Designing an antibody Fv against a bacterial nucleic acid-binding protein

The site on this bacterial nucleic acid-binding protein posed a mixed chemical problem. Much of it was a loop rich in prolines and acidic residues, with hydrophobic side chains nearby. Carboxylates are costly to strip of water, and prolines have no backbone NH to offer, so polar and nonpolar surfaces had to be matched at close quarters. Nothing was tested at the bench: all structures and binding outcomes here were model predictions.

Target sequence: MSSVIAPTPDGVDQYFWDGVARKQFLLQKCSACGALRQPPAPMCSECNALEWETQEATGRAKVYSWLVSHHPTEPDADPRIIVVLDLEEGVRFVANLVECNLADIRFGLPVELTWVEYPSMNREAPQILPQFRPTGDAA

Starting design: VH: QVKLVESGGGVVQPGRSLRLSCEASGFSFYENAYHWVRQAPGKGLEWVAVIIIVLDEIYYADSVKGRFTISRDNSKNTVFMQMDSLRAEDTAVYYCHRPRIRYGILIDYWGQGTLVTVSS VL: DIQMTQSPSTLSASVGDRVTITCRASQSVSNNLAWYQQKAGKAPKLLIYKISNLQSGVPSRFSGSGSETDFTLTISSLQPDDVATYYCQQRSYNSSTFGQGTKVEIK

Structure prediction before any mutation:
């Protein structure tokens, strides 16, 4: 099992980590044209504006693609499923998929945000991270 | 507080079948591998099989291939081992074993074991 | 298919003695080698993982060493509570092999 890479907040991504600390999954939204973006960037790729605000994502998404990550030398480390998600808001996000067997993953699998706490190796407080799990829907 | 509880052991005649269960309690049944390890009376430990839940991969020791089959029920956090065509040499205590690396540290869980006796 | 051979099969020593148990693999193994202690009627208890890492709660008189095919468990000063059978184990993601065991007794 690999440790989660701890974020290093700086100016452009500070909004995201502030949101995570409050269990809010925030996306960057261009103030001029309304385009949503992830990962964060200082300039809108659609209209080149520099002003932006945040919008809270619904936490609903569908799996676009996936891979299994193995630790190369630790047989007792659990494999992880890493997914590229199509968020409901129309942007892509990379996350861990939890509570799911590899055989049940498919293109378009509906997933939902779940908040996971970890011990932080370099911090006094636990790190909260957004992860995704299959929805409780019968589909 | 992960706990492993085996059940399903008993006395059977050669050629018959038994199904062992290992019920896991605690978090994250999906992100674990579960092993079966057996020990014949007065003998050493023998690894039998593993299921890697995330991958749906199952591997068996040569001594049991074709006779033992692992399955699972995710809703019950339970791994099963169906043991068919049992032989006298399958007589053993069967342990459910879950070695897991977490934060670089091995967390090693064993159940209490369940006794299987194959005799006529 | 990896075989693990332990020696000796039985070891008798006095309280306070330094004892050494060896484990030899039939081919080179990774660093995922463990040592277990088992007392009669009990499940095995992990002592050492990844060749030399002492498990939490295990007395510091236990140590492990070795590489590739040759591995050693050492008890620096044998105590009465150490009477048990000891097993080495190699693990890979799809299989595992235990040594045949070493029974340690007090003389």

Numbering is sequential along each chain and follows no antibody scheme. Binder residues are marked VH or VL, and unmarked residues belong to the target. The starting design, which could not be placed reliably on the target, was the first running best.

Variant 1. The changes were VH leucine 55 to isoleucine in CDR-H2, VH tyrosine 103 to phenylalanine in CDR-H3 and VL lysine 50 to serine in CDR-L2. None of the old residues had assignable contacts. The variant was about level with the start by the score, and was set aside. Its placement remained uncertain, so it revealed little about these positions.

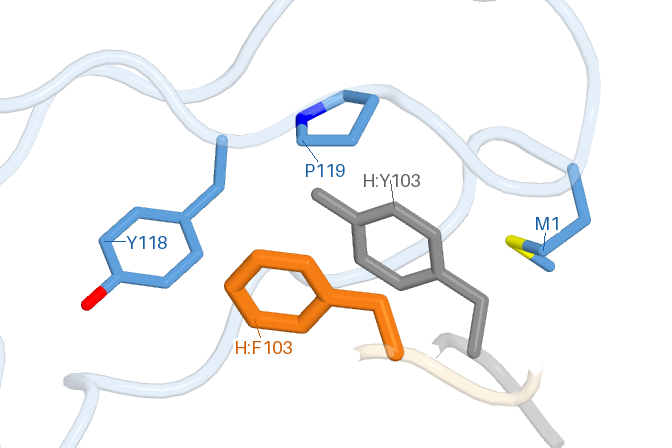
VH tyrosine 103 to phenylalanine near Tyr118 and Pro119, with the old side chain gray, the new one orange and target residues blue. These views use one predicted model apiece and draw its polar contacts as dashes; the text counts only contacts that most of the models share.

Variant 2. Two CDR-H2 changes were made to the still unplaced starting design: VH isoleucine 52 to arginine and VH valine 54 to isoleucine. Predicted affinity was far higher, and this became the running best. A defined pose emerged, in which VH Arg52 lay against Pro75 and hydrogen-bonded to its backbone. VH Ile54 packed against Pro79 and Ile81 and formed a main-chain hydrogen bond with Leu102. A donor for the loop's carbonyl and a larger hydrophobic group plausibly anchored the CDR together, though their shares could not be separated.

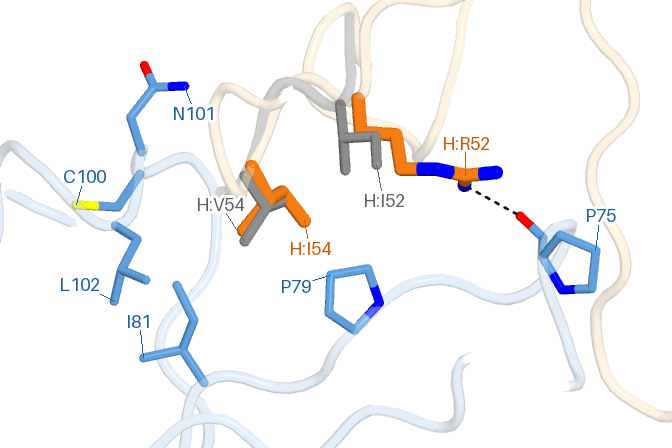
VH isoleucine 52 to arginine and VH valine 54 to isoleucine, with Pro75, Pro79, Ile81 and Leu102.

Variant 3. This combined VH isoleucine 101 to alanine, VH tyrosine 103 to arginine and, in CDR-L3, VL serine 92 to tyrosine. VH Ile101 had touched Asp76 and Ala77, sharing a backbone hydrogen bond with Asp76. VH Tyr103 had rested on Tyr118, and VL Ser92 had grazed Pro75. The result was far inferior by the score and was dropped. No reliable pose survived. Lost packing at VH 101 or crowding at VL 92 may have contributed.

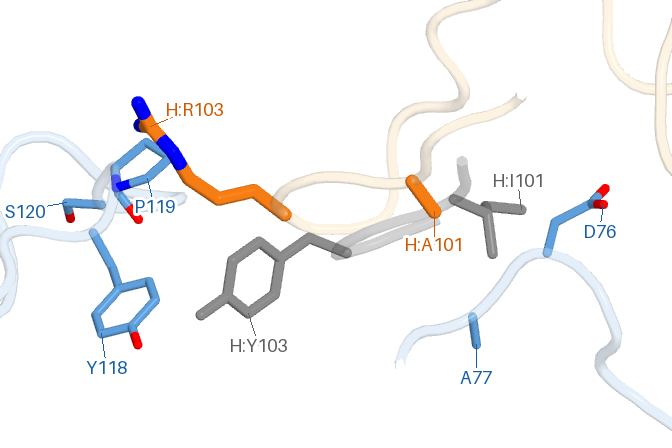
VH isoleucine 101 to alanine and VH tyrosine 103 to arginine, overlaid on the earlier pose near Asp76, Ala77 and Tyr118.

Variant 4. The changes were VH isoleucine 54 to asparagine, VH leucine 106 to tyrosine and VL tyrosine 93 to leucine. The old residues had contacted, respectively, the Pro79, Ile81 and Leu102 patch, Asp76, and His70 with Pro72. Predicted affinity fell sharply, so variant 2 stayed. The complex was no longer well defined. An amide would be expected to suit the hydrophobic patch poorly, but two other contacts had been altered as well.

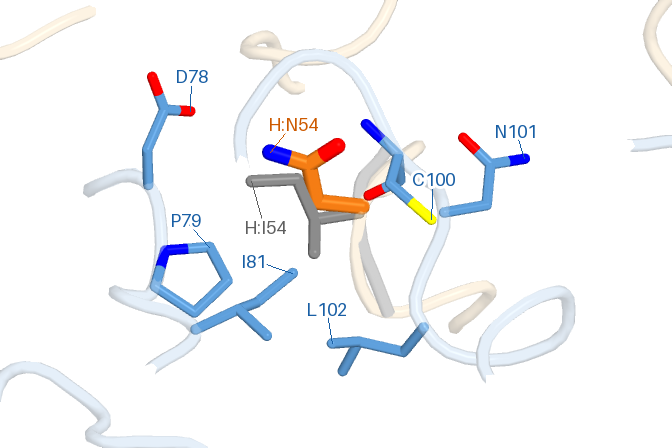
VH isoleucine 54 to asparagine, with Pro79, Ile81 and Leu102.

Variant 5. VH isoleucine 54 to asparagine was joined by VH leucine 55 to isoleucine and VH proline 99 to aspartate. Beside the patch held by VH Ile54, VH Leu55 had touched Val68, His70, Pro79 and Leu102, while VH Pro99 had lain against Asp76. By the score this was greatly inferior, and it was discarded. The pose was again unresolved. Suspicion of asparagine at VH 54 grew, although a new carboxylate beside Asp76 could also have been responsible.

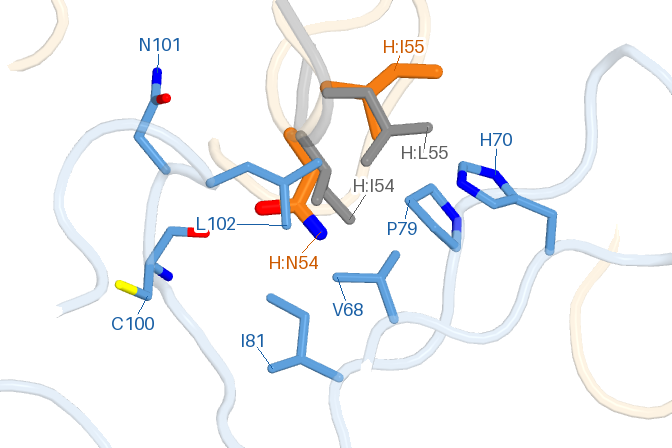
VH isoleucine 54 to asparagine and VH leucine 55 to isoleucine, with Val68, His70, Pro79, Ile81 and Leu102.

Variant 6. Here the changes were VH leucine 106 to phenylalanine, VL asparagine 32 to arginine in CDR-L1 and VL lysine 50 to asparagine. VH Leu106 had touched Asp76, VL Asn32 had touched Pro75, and VL Lys50 had formed a salt bridge with Glu74. Predicted affinity was lower, and the changes were not kept. VH Phe106 still met Asp76, and VL Arg32 kept Pro75 while adding a hydrogen bond to the Thr73 backbone. VL Asn50 only brushed Glu74, so the missing salt bridge probably outweighed the gains.

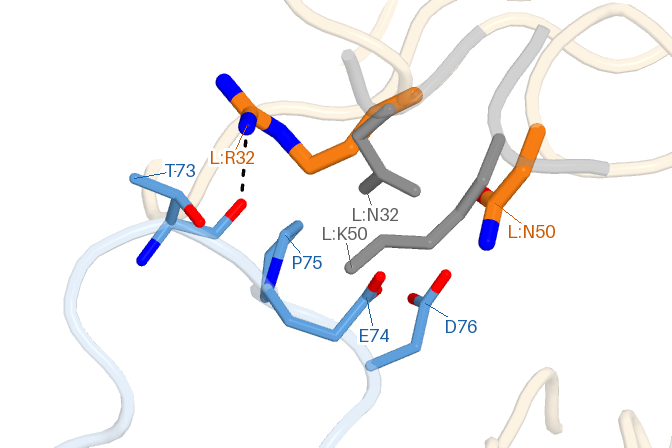
VL asparagine 32 to arginine and VL lysine 50 to asparagine, with Thr73, Glu74 and Pro75.

Variant 7. VH tyrosine 30 to leucine, in CDR-H1, came with VH arginine 100 to aspartate and VH tyrosine 103 to phenylalanine. VH Tyr30 had covered Glu99, Cys100 and Asn101, VH Arg100 had paired with Asp78, and VH Tyr103 had met Tyr118. The variant proved far inferior by the score and was rejected. It could not be placed with confidence. The charge reversal was the likeliest cause, since it would turn attraction to Asp78 into repulsion.

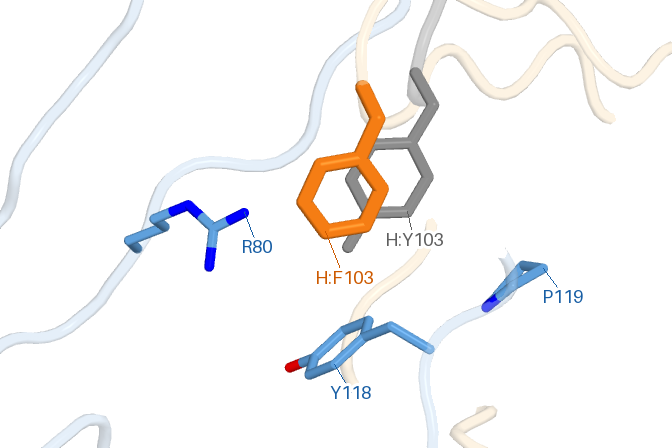
VH tyrosine 103 to phenylalanine, with Arg80, Tyr118 and Pro119.

Variant 8. The changes were VH glutamate 31 to glycine, VH arginine 100 to serine and VH tyrosine 103 to arginine. VH Glu31 had skimmed Asp78, VH Arg100 had bridged to it, and VH Tyr103 had packed against Tyr118. Predicted affinity was essentially unchanged, and variant 2 remained the running best. VH Ser100 made little contact, but VH Arg102 took over the Asp78 salt bridge, which may have offset the loss. VH Arg103 kept Tyr118 and hydrogen-bonded to the backbones of Val4 and Pro119, making it a less likely culprit in variant 3.

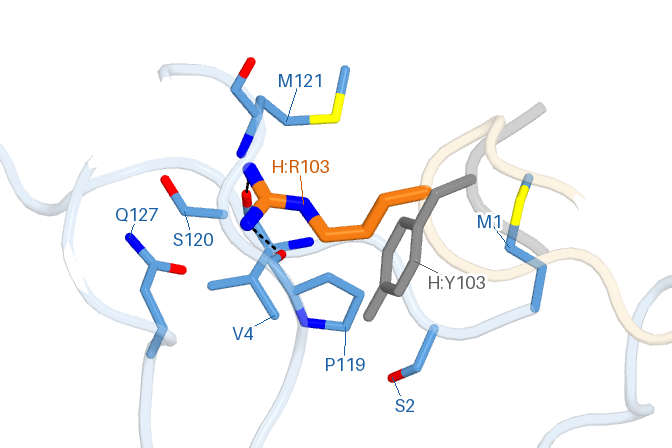
VH tyrosine 103 to arginine, with Val4, Pro119 and Ser120.

Variant 9. This carried VH tyrosine 30 to phenylalanine, VH tyrosine 103 to threonine and VL tyrosine 93 to glutamine. The three rings had lain against Glu99 through Asn101, Tyr118, and His70 with Pro72, respectively. It was inferior by the score and went no further. VH Phe30 lost Asn101, VH Thr103 found no stable partner, and VL Gln93 merely grazed Pro75. VH His35 and VH Arg52 gained polar contacts with Asp76, but the Asp78 salt bridge and the backbone bond from VH Ile101 disappeared. Removing broad aromatic surfaces may have loosened the wider interface.

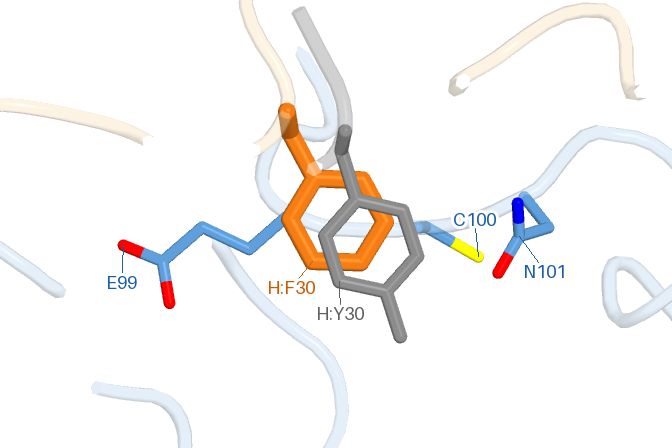
VH tyrosine 30 to phenylalanine, with Glu99, Cys100 and Asn101.

Variant 10. The changes were VH isoleucine 54 to leucine, VH leucine 55 to serine and VH tyrosine 103 to phenylalanine. The first two residues had covered the surface around Pro79 and Leu102, and the third had touched Tyr118. Predicted affinity came out lower, leaving variant 2 in place. The pose shifted, with VH Leu54 still on the hydrophobic patch and VH Phe103 reaching Ser3, Val4 and Pro119 as well as Tyr118. VH Ser55 retained only a faint touch on Leu102, suggesting that a small polar group served this spot poorly.

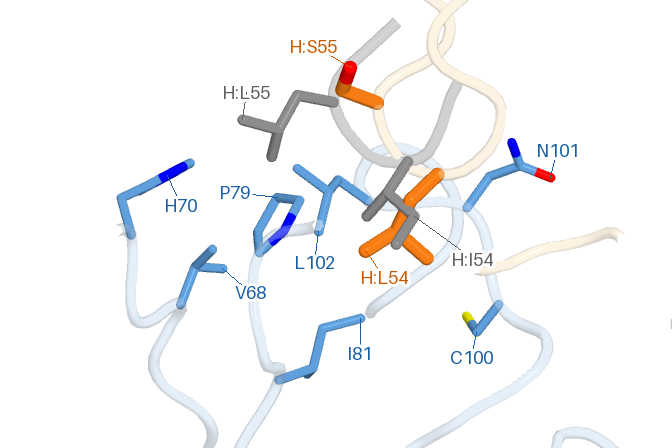
VH isoleucine 54 to leucine and VH leucine 55 to serine, with His70, Pro79, Ile81 and Leu102.

Variant 11. VH asparagine 32 to glutamine was paired with VL arginine 91 to leucine. VH Asn32 had hydrogen-bonded to the backbones of Pro75 and Asp76 and, through its own backbone, to Asp78. VL Arg91 had formed a salt bridge with Asp76. The pair was far inferior by the score and was abandoned. No dependable pose was found. Leucine could not compensate the charge of Asp76, and the longer glutamine may have crowded the loop.

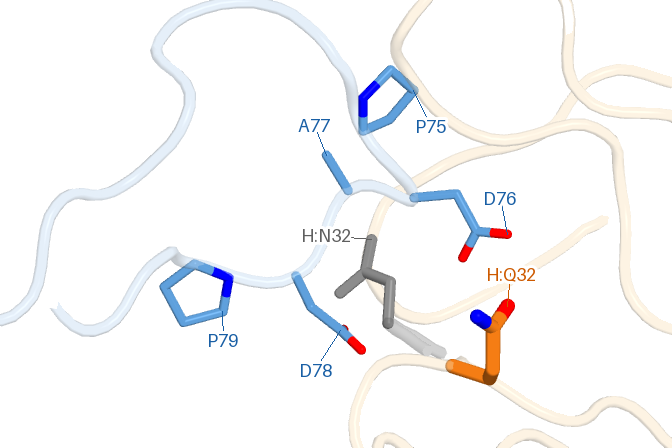
VH asparagine 32 to glutamine, with Pro75, Asp76 and Asp78.

Variant 12. This combined VH asparagine 32 to glycine, VH isoleucine 101 to leucine and VL asparagine 32 to aspartate. VH Asn32 had bonded to Pro75, Asp76 and Asp78, VH Ile101 had contacted Asp76 and Ala77, and VL Asn32 had touched Pro75. Predicted affinity was higher, and all three changes entered the running best. VH Gly32 and VH Leu101 preserved the main-chain bonds to Asp78 and Asp76, and VL Tyr93 gained a hydrogen bond to His70. However, several contacts were lost, and VL Asp32 sat near the like charges of Glu74 and Asp76. The contacts did not readily explain the gain.

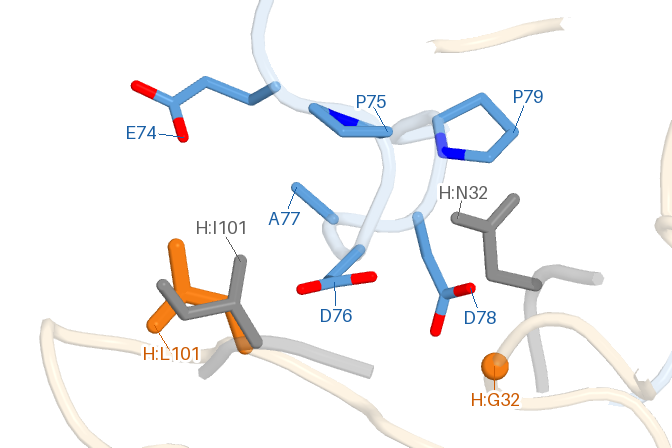
VH asparagine 32 to glycine and VH isoleucine 101 to leucine, with Pro75, Asp76, Ala77 and Asp78.

Variant 13. The changes were VH serine 28 to valine, VH arginine 52 to leucine and VL lysine 50 to tyrosine. VH Ser28 had brushed Glu99, VH Arg52 had bonded to the Pro75 backbone, and VL Lys50 had paired with Glu74. Predicted affinity was much lower than for variant 12, which was retained. The pose became uncertain, probably because two cationic partners of the acidic loop were removed at once.

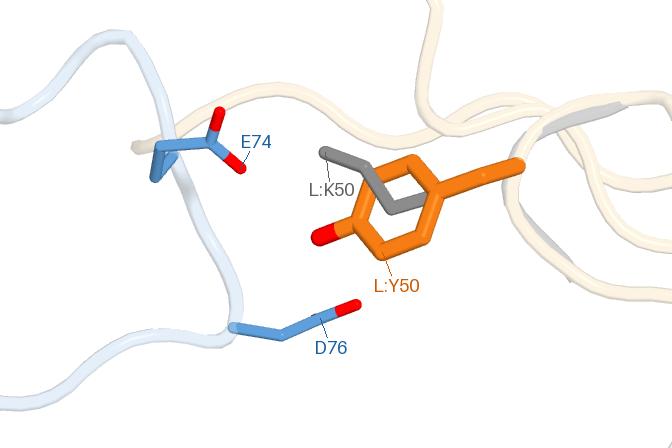
VL lysine 50 to tyrosine, overlaid on the earlier pose near Glu74 and Asp76.

Variant 14. This brought VH tyrosine 34 to lysine, VH leucine 55 to valine and VH tyrosine 103 to phenylalanine. VH Tyr34 had made no persistent target contact, VH Leu55 had touched His70, Pro79 and Leu102, and VH Tyr103 had met Tyr118. The variant was superior by the score and became the running best. VH Lys34 also lacked a steady partner, VH Phe103 kept Tyr118, and VH Val55 touched only Leu102, against which VH Ile54 now packed too. CDR-H2 may have settled more snugly, or the added positive charge may have helped from a distance, but no change was isolated.

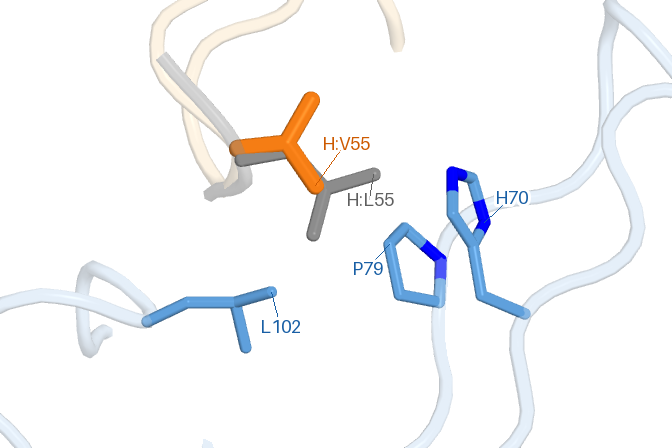
VH leucine 55 to valine, with His70, Pro79 and Leu102.

The overall best was variant 14, which also carried the changes from variants 2 and 12. It had a confidently modelled interface and far higher predicted affinity than the start.

Final design: VH: QVKLVESGGGVVQPGRSLRLSCEASGFSFYEGAKHWVRQAPGKGLEWVAVIRIIVDEIYYADSVKGRFTISRDNSKNTVFMQMDSLRAEDTAVYYCHRPRLRFGILIDYWGQGTLVTVSS VL: DIQMTQSPSTLSASVGDRVTITCRASQSVSNDLAWYQQKAGKAPKLLIYKISNLQSGVPSRFSGSGSETDFTLTISSLQPDDVATYYCQQRSYNSSTFGQGTKVEIK

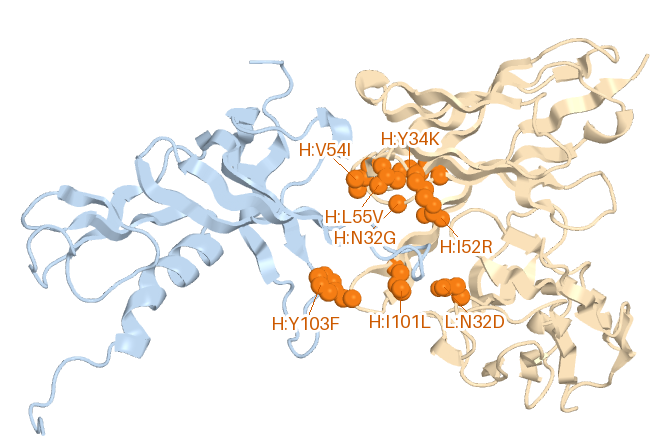
The whole final complex, with the target pale blue, the binder pale orange and side chains that differ from the start as orange spheres.

The predictions favored positive partners along the acidic loop: VL Lys50 for Glu74, VL Arg91 for Asp76, an arginine at VH 100 or 102 for Asp78, and VH Arg52 for the Pro75 backbone. Main-chain hydrogen bonds from VH Gly32, VH Leu101 and VH Ile54 reached Asp78, Asp76 and Leu102. Around Pro79 and Leu102, the favored side chains were branched and hydrophobic, with isoleucine at VH 54 and valine at VH 55. Large side chains covered the edges: VH Tyr30 at Glu99 and Cys100, VL Tyr93 at His70 and Pro72, and a ring or arginine at VH 103 against Tyr118.

Because changes came in groups, the cautions were inferences. The predictions disfavored polar residues at VH 54 or 55, aspartate at VH 99 or 100, glutamine at VH 32, and removing a cationic partner of the loop with nothing to take its place. VL Asp32 showed that an acid near the loop could be tolerated, without showing that it helped.